Biochemist: The surface in question belongs to a bacterial enamine/imine deaminase. The binder covers a charged helix and the strands and loops around it, including the end of the chain. The binder is a minibinder of 74 residues.
Target sequence: MSHGIEHIDVNGWLPTATIHNGIAYLSGVVPAEGTSVAAQTRSVLDQIDGRLARCGTSKKYLLEVSIWLSDISTFGEMNPVYIEWLHGIPPPARACVEAKLARPEWTVEIRVNAVVPK
Starting binder: SRRALRERVVAELRAAGYRQTPPPRDTGRVLQFEVPASEARALADRYSSPERPDTVAAPMPQGDRTYLYVVLER

Backbone model:
């Protein structure tokens, strides 16, 4: 609310995003469905599309994408889904690393920042 | 103009029977409509197609309801 920081969809202690100076900072997104890494990646990216739209932006304005995999050997299952999702868009800055995620069934978590055009 | 684009998109979606609801960010850049879950992906694809370069859209379920967000890129 204050200091020029807008909070989108505060639900307890976590917002969908904060927005300041025309940049949306989304909270990390975890799978809502899917059992394979590819299906879970698709679930996460679909959710990101919706959350960016709620902020008044889209993936064409991405600045940075952070990807955490529970098992880095599954990079080859995640990456084709990610690349197809970006079809026709210049790729944003990206990092992809291994991390133990908050629930054992989650194989991927993705967090993004994007410009919010005026 | 963005106003003309907005009016056209709203008219199209209302004529198809979908109900407009307030978006979380009321800047005039994003529209929100309640849509059936079974129709949401097709609608999002329609407003994200290359034939509509001035819009991009995404569906989002929230609880028992599904919403379509249309971002006006003009």
């Amino acid at each position: 609310m204050s200091h020029g920081i807008e909070h989108i969809d505060v639900n307890g202690w976590l917002p969908t995003a904060t927005i300041h100076n025309g940049i949306a900072y989304l909270s990390g997104v975890v799978p809502a469905e899917g059992t394979s890494v590819a299906a879970q990646t698709r679930s996460v990216l679909d959710q990101i599309d919706g959350r960016l739209a709620r902020c008044g932006t889209s993936k064409k304005y991405l600045l940075e994408v952070s990807i955490w995999l529970s098992d880095i050997s599954t990079f080859g299952e995640m990456n084709p889904v990610y690349i197809e999702w970006l079809h026709g868009i210049p790729p944003p800055a990206r990092a992809c690393v291994e991390a133990k995620l908050a629930r054992p069934e989650w194989t991927v978590e993705i967090r993004v920042n994007a410009v919010v055009p005026k | 103009s963005r106003r003309a684009l907005r009016e056209r998109v709203v008219a199209e979606l209302r004529a198809a029977g979908y109900r407009q609801t307030p978006p979380p960010r009321d800047t005039g850049r994003v529209l929100q409509f309640e849509v059936p879950a079974s129709e949401a992906r097709a609608l999002a694809d329609r407003y994200s197609s290359p034939e509509r370069p001035d819009t991009v859209a995404a569906p989002m379920p929230q609880g028992d309801r599904t919403y379509l967000y249309v971002v006006l890129e003009r």
What holds the starting design there?

Structural biologist: Mostly charge at the edges and small nonpolar contacts in the middle. Binder R25 forms a salt bridge with the target's E6, R41 pairs with D46, and E73 pairs with K60. R2 and R29 hydrogen-bond to the target's backbone near K118. In between, M60 rests on G50 and R54, V71 on A53 and G56, and Y69 on A53 and R54. All of this is computed, the poses and the rankings alike; no measured affinity supports any of it.

Biochemist: The first candidate changes two neighbors on strand 2, M60→Y and Q62→F. How does it fare?

Structural biologist: It ranks level with the starting design, which stays the incumbent. Y60 keeps the contacts M60 had with the target's G50 and R54. F62 loses Q62's hydrogen bond to R54 and finds no lasting partner. Phenylalanine's side chain cannot hydrogen-bond, so that loss is unsurprising.

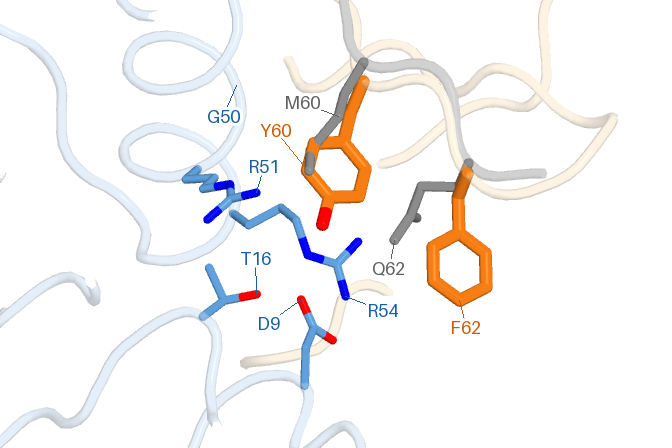
Close-up of M60→Y and Q62→F, with the old side chains gray, the new ones orange and target residues D9, T16, G50, R51 and R54 blue. Throughout, dashed lines are the polar contacts of just the one model drawn; only those that persist from model to model count as bonds in the text.

Biochemist: Now three loop edits on the incumbent: P24→R, R29→K and E73→Q.

Structural biologist: This candidate ranks far lower, and the incumbent stands. P24 had touched the target's R54, R29 had held P117 and K118, and E73 had bonded to S58 and K60. The model settles on no reliable placement for the replacements. Glutamine is neutral, so it cannot keep the salt bridge to K60, which may be part of the cost.

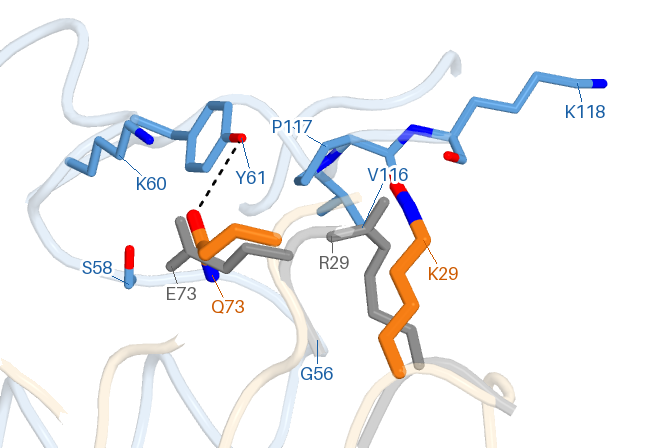
Close-up of R29→K and E73→Q beside target residues G56, S58, K60, Y61, V116, P117 and K118.

Biochemist: A single edit on strand 3, V71→N?

Structural biologist: It underperforms the incumbent in silico, so V71 stays. Valine had rested against the target's A53 and G56, and asparagine's pose is uncertain. Putting a polar group in a nonpolar contact probably costs something here.

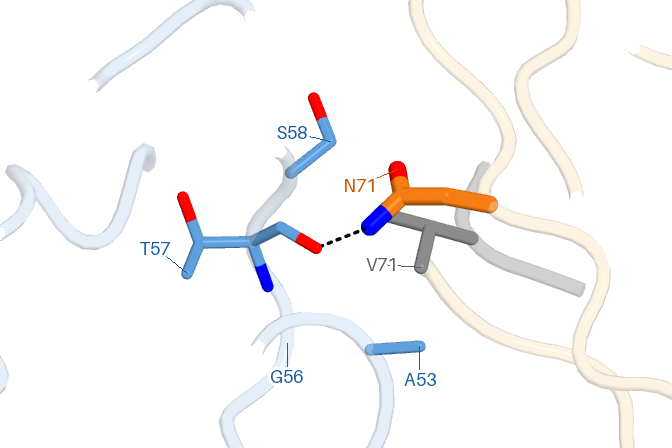
Close-up of V71→N beside target residues A53, G56, T57 and S58.

Biochemist: And V71→N together with Q62→F?

Structural biologist: Again the prediction is a lower rank, and neither edit is kept. The pair gives up Q62's hydrogen bond to the target's R54 and V71's contact with A53 and G56, with no dependable pose in exchange. Whatever hurts N71 here, F62 does not appear to repair it.

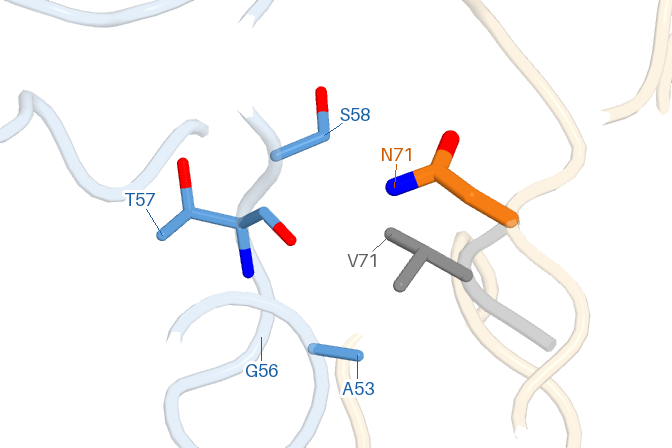
Close-up of V71→N, from the candidate that also carries Q62→F, beside target residues A53, G56, T57 and S58.

Biochemist: Then Q62→F alone?

Structural biologist: No real difference in rank; the incumbent keeps Q62. F62 trades the hydrogen bond for packing against the target's D9 and R54. Elsewhere, V30 gains contact with G56 while R41 loses its salt bridge with D46. These gains and losses may roughly cancel.

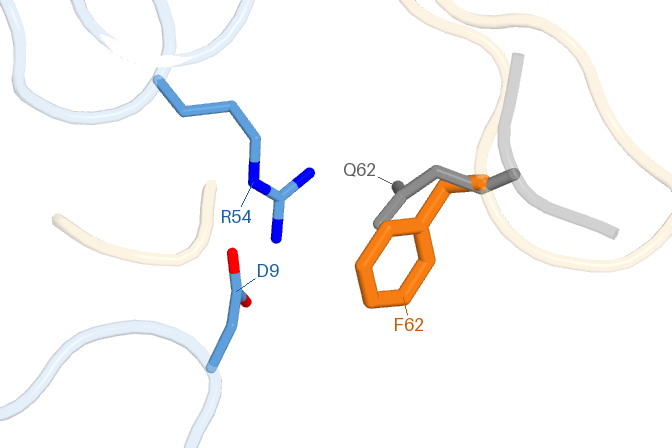
Close-up of Q62→F beside target residues D9 and R54.

Biochemist: Two loop arginines change next, R25→H and R29→Q.

Structural biologist: The candidate is expected to reduce affinity severely, and both arginines stay. R25 had paired with the target's E6 and lain against I8, I19 and C55, while R29 had held P117 and K118. Neither new side chain is placed with confidence. Glutamine has no charge and histidine often has none, so a weakened pairing with E6 is a plausible reason, though the two edits cannot be separated.

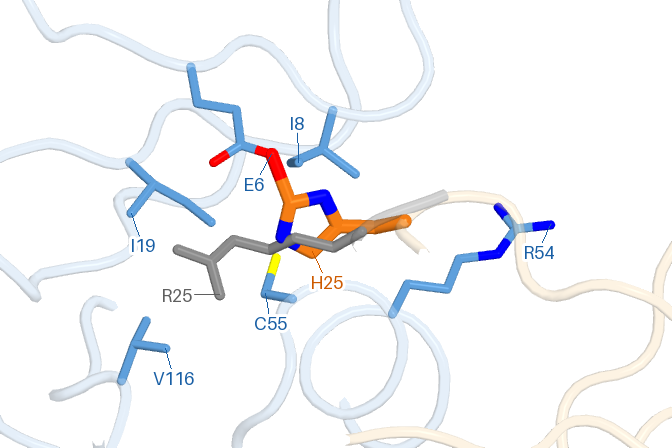
Close-up of R25→H beside target residues E6, I8, I19, R54, C55 and V116.

Biochemist: What about P24→R and R29→K, with E73 left alone?

Structural biologist: It ranks lower than the incumbent, which is unchanged. It also differs from the earlier triple only in keeping E73, and that triple fell much further, so E73→Q seems to carry a cost of its own. As for this pair, R24 would bring positive charge toward the target's R54, a likely repulsion, but R29→K may share the blame.

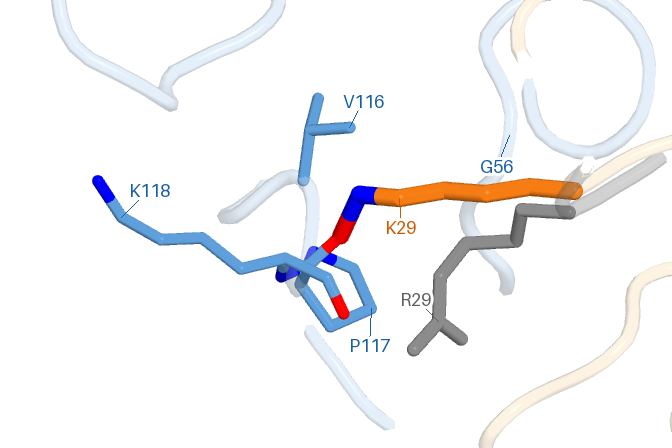
Close-up of R29→K beside target residues G56, V116, P117 and K118.

Biochemist: E73→K, on its own?

Structural biologist: Far lower in rank, so E73 remains. The glutamate had a salt bridge with the target's K60 and a hydrogen bond to S58. Lysine reverses the charge, and like charges facing each other at K60 probably explain the drop, although the new pose is unreliable.

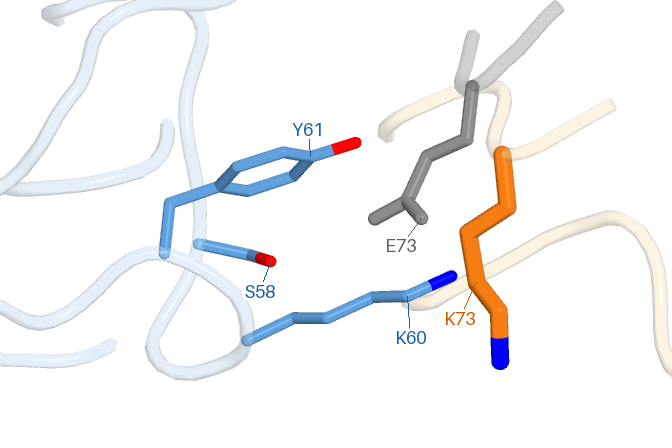
Close-up of E73→K beside target residues S58, K60 and Y61.

Biochemist: Next, T21→L in a loop, along with M60→Y and Q62→F.

Structural biologist: It comes out about even, and the incumbent holds. The binder is modelled in a different pose, though: Y60 now meets the target's F75 and R94, and F62 meets I72, F75 and C96. L21 touches nothing steadily. Since the whole binder has moved, this says little about the original site.

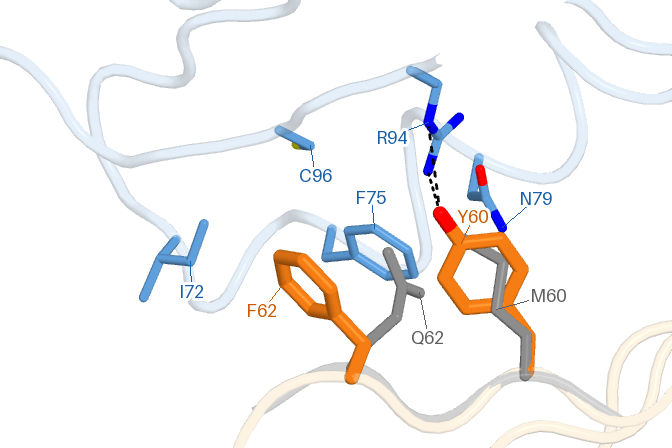
Close-up of M60→Y and Q62→F, with the old binder laid onto the new pose, beside target residues I72, F75, N79, R94 and C96.

Biochemist: Back on the incumbent, P24→E, R25→K and P59→N.

Structural biologist: This one ranks lower and nothing is carried forward. R25 was the main contact of the three, reaching the target's E6, I8, I19 and C55; P24 touched R54, and P59 only grazed G50. Lysine keeps the positive charge, so charge alone may not be enough at 25, but three edits share the result and the new pose is doubtful.

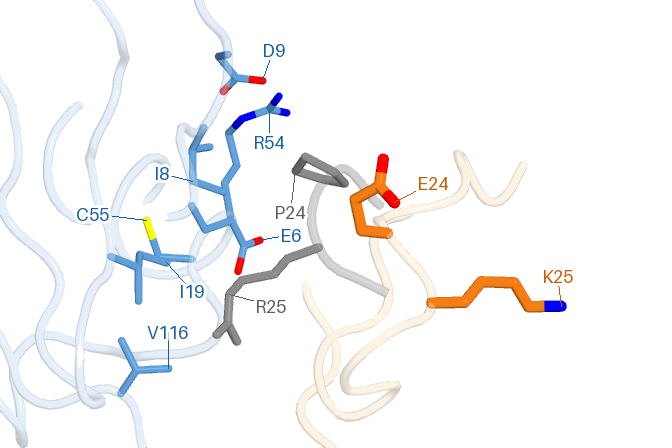
Close-up of R25→K and P24→E, laid onto the earlier design's pose, beside target residues E6, I8, D9, I19, R54, C55 and V116.

Biochemist: Then Q20→V in a loop, paired with M60→Y.

Structural biologist: The pair outperforms the incumbent in silico and replaces it, so V20 and Y60 are carried forward. Y60 covers the target's R51 as well as G50 and R54. R29 gains a hydrogen bond to Y61 and V30 gains contact with G56, while R25 drops C55. Tyrosine's broad ring suits a surface lined with arginine side chains, a likely contribution. V20 has no steady contact, and its share is unknown.

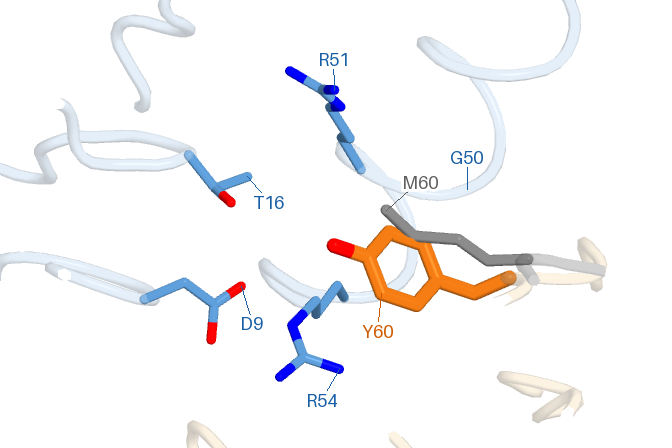
Close-up of M60→Y beside target residues D9, T16, G50, R51 and R54.

Biochemist: On that new incumbent, Q32→N on strand 1, A58→S on strand 2 and V71→I on strand 3.

Structural biologist: It is predicted to fall far below the incumbent, which is retained. Q32 had only skimmed the target's R54, while A58 sat against D49 and V71 against A53 and G56. None of the replacements has a trustworthy pose. Isoleucine is bulkier than valine and may crowd A53 and G56, but the edits came together and the contacts do not settle it.

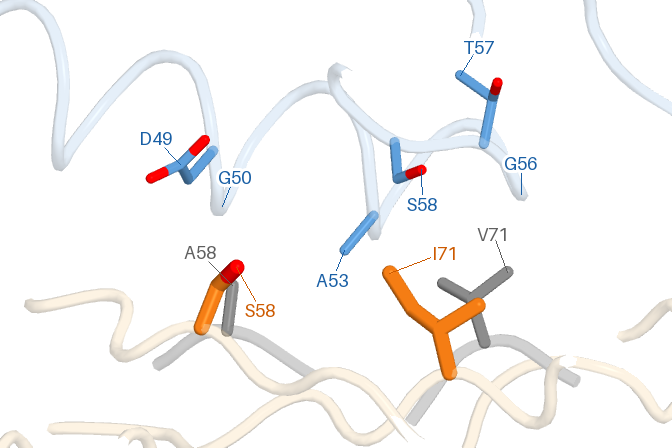
Close-up of V71→I and A58→S beside target residues D49, G50, A53, G56, T57 and S58.

Biochemist: T21→L, this time alone?

Structural biologist: It ranks higher, and L21 joins V20 and Y60 in the incumbent. The contacts do not explain why directly, because neither T21 nor L21 holds the target. What changes is nearby: R25 packs on the target's C55 again and hydrogen-bonds to its backbone.

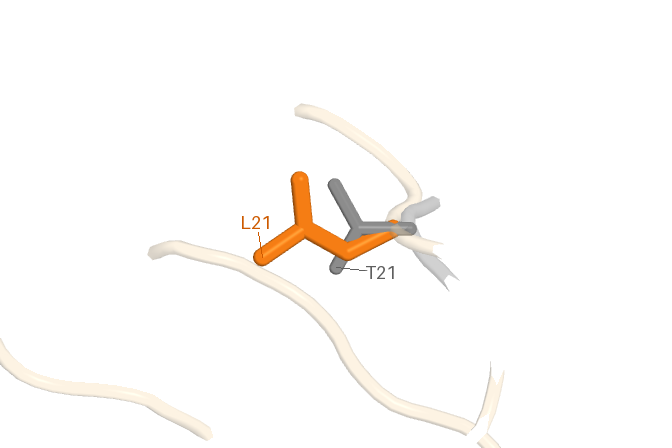
Close-up of T21→L, where no target residue is close enough to be drawn.

Biochemist: Three more edits: P24→Y in the loop, with Y69→D and V71→K on strand 3.

Structural biologist: The candidate ranks far lower, leaving the incumbent as it was. Y69 had packed on the target's A53 and R54 and hydrogen-bonded to R54; V71 had lined A53, G56 and T57. Aspartate has no ring to cover that surface, a probable loss, though the blame cannot be divided and the model is unsure of the new pose.

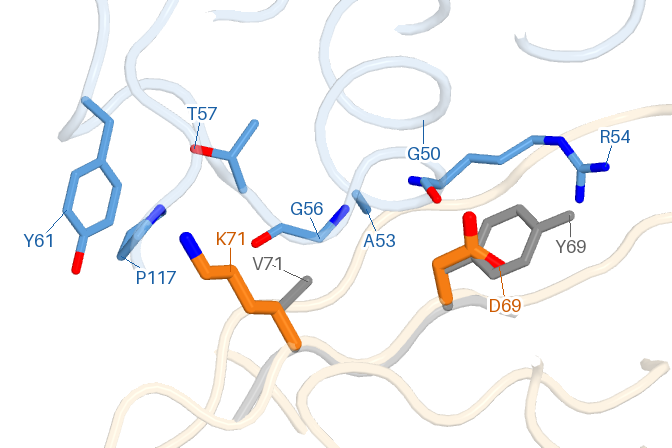
Close-up of Y69→D and V71→K, laid onto the earlier design's pose, beside target residues G50, A53, R54, G56, T57, Y61 and P117.

Biochemist: Now Q32→A, Q62→F and V71→N together.

Structural biologist: This trio ranks higher and becomes the incumbent, with A32, F62 and N71 all carried forward. N71 hydrogen-bonds to the target's backbone at A53 and T57 and still packs on G56 and T57. F62 reaches D9, and Y60 gains D9 and T16. R25 shifts from I8 and I19 to V116. Asparagine can pack and hydrogen-bond at once, which may be why it suits this setting, but no single edit earns the credit.

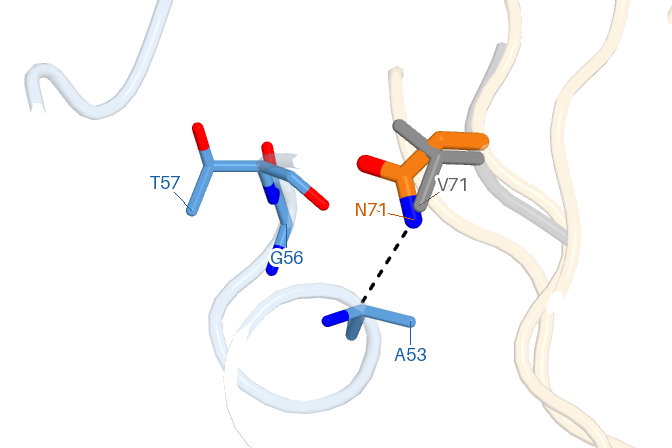
Close-up of V71→N beside target residues A53, G56 and T57.

Biochemist: With those in place, P59→I and Y60→T on strand 2?

Structural biologist: The prediction is a far lower rank, and Y60 stays. That tyrosine had hydrogen-bonded to the target's D9 and T16 and packed on G50, R51 and R54 too. Threonine is much smaller and has no ring, so it probably cannot replace all that. P59 merely brushed G50, yet P59→I may also matter.

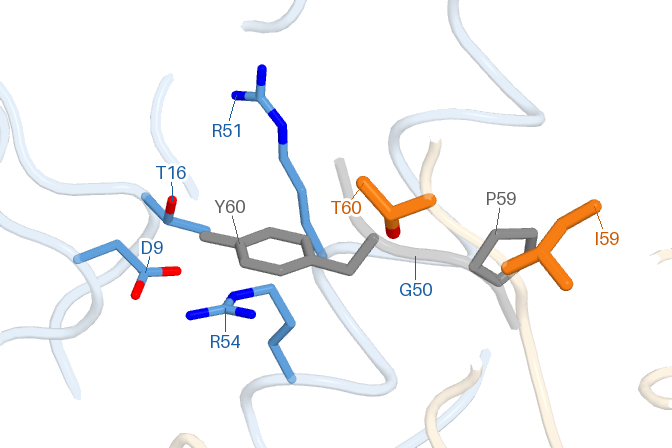
Close-up of Y60→T and P59→I beside target residues D9, T16, G50, R51 and R54.

Biochemist: And P59→Y with N71→I?

Structural biologist: Far lower again, with N71 retained. I71 still packs on the target's A53 and G56, but the hydrogen bonds to the backbone of A53 and T57 disappear, as expected of a purely hydrocarbon side chain. R29 also loses its bond to Y61. Y59 makes only glancing contact with D46 and G50, and its own effect is not isolated.

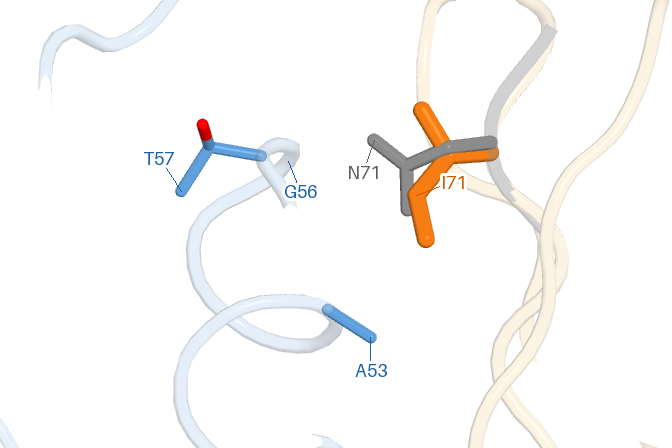
Close-up of N71→I beside target residues A53, G56 and T57.

Biochemist: Three on strand 2: V56→Y, P59→H and F62→N.

Structural biologist: It is expected to reduce affinity, so the incumbent is untouched. Y56 keeps the target's S58 and adds K60, and R25 recovers I8, I19 and C55. Against that, N62 holds nothing, Y60 loses D9, and R25 lets go of V116. Losing both aromatic contacts at D9 may outweigh the gains, though the edits are not separated.

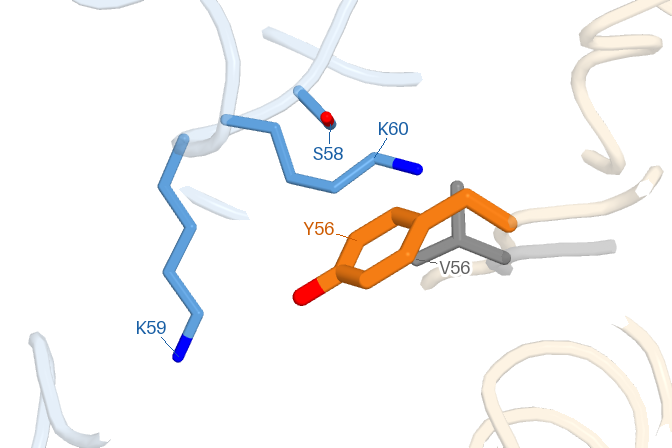
Close-up of V56→Y beside target residues S58, K59 and K60.

Biochemist: Which design stands at the end?

Structural biologist: The one carrying V20, L21, A32, Y60, F62 and N71, which ranks far higher than the starting design.
Final binder: SRRALRERVVAELRAAGYRVLPPPRDTGRVLAFEVPASEARALADRYSSPERPDTVAAPYPFGDRTYLYVNLER

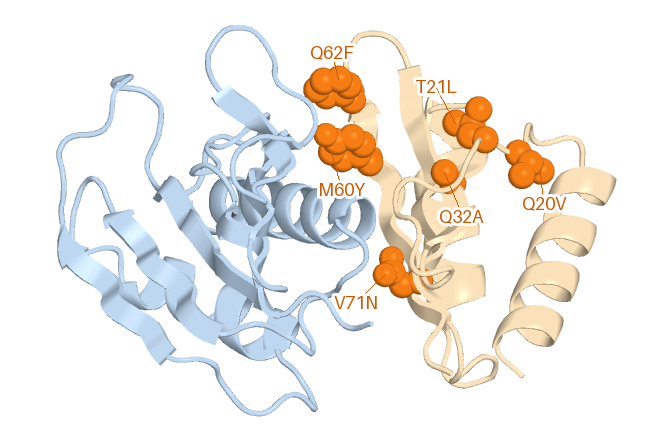
The whole final complex, with the target pale blue, the binder pale orange and the side chains that differ from the start shown as orange spheres.

Biochemist: So what does this target want from a binder?

Structural biologist: The predictions favor arginine at binder positions 25 and 29, facing the target's E6 and the Y61 and P117 region; every candidate that replaced either ranked lower, always with other edits alongside. Position 73 wants an acid near K60 and Y61. Lysine there is costly by itself, and glutamine appears costly too.

In the center, position 60 favors a tyrosine that can spread over G50, R51 and R54 and reach D9 and T16. Its benefit appears in some combinations and not in others. Tyrosine at 69 is worth keeping over A53 and R54, though its only replacement was tested in a group. Phenylalanine at 62 is neutral alone and belongs to the final set.

Position 71 depends on its surroundings. Asparagine ranks lower in the starting design but is part of a winning trio later, where it bonds to the backbone of A53 and T57. Isoleucine and lysine appear only in groups that rank far lower.

Avoid reversing the charge opposite K60, and be wary of replacing the prolines at 24 and 59, since every group that did so lost ground. Leave room, too, for effects the contacts miss: leucine at 21 helps in the predictions without holding the target at all.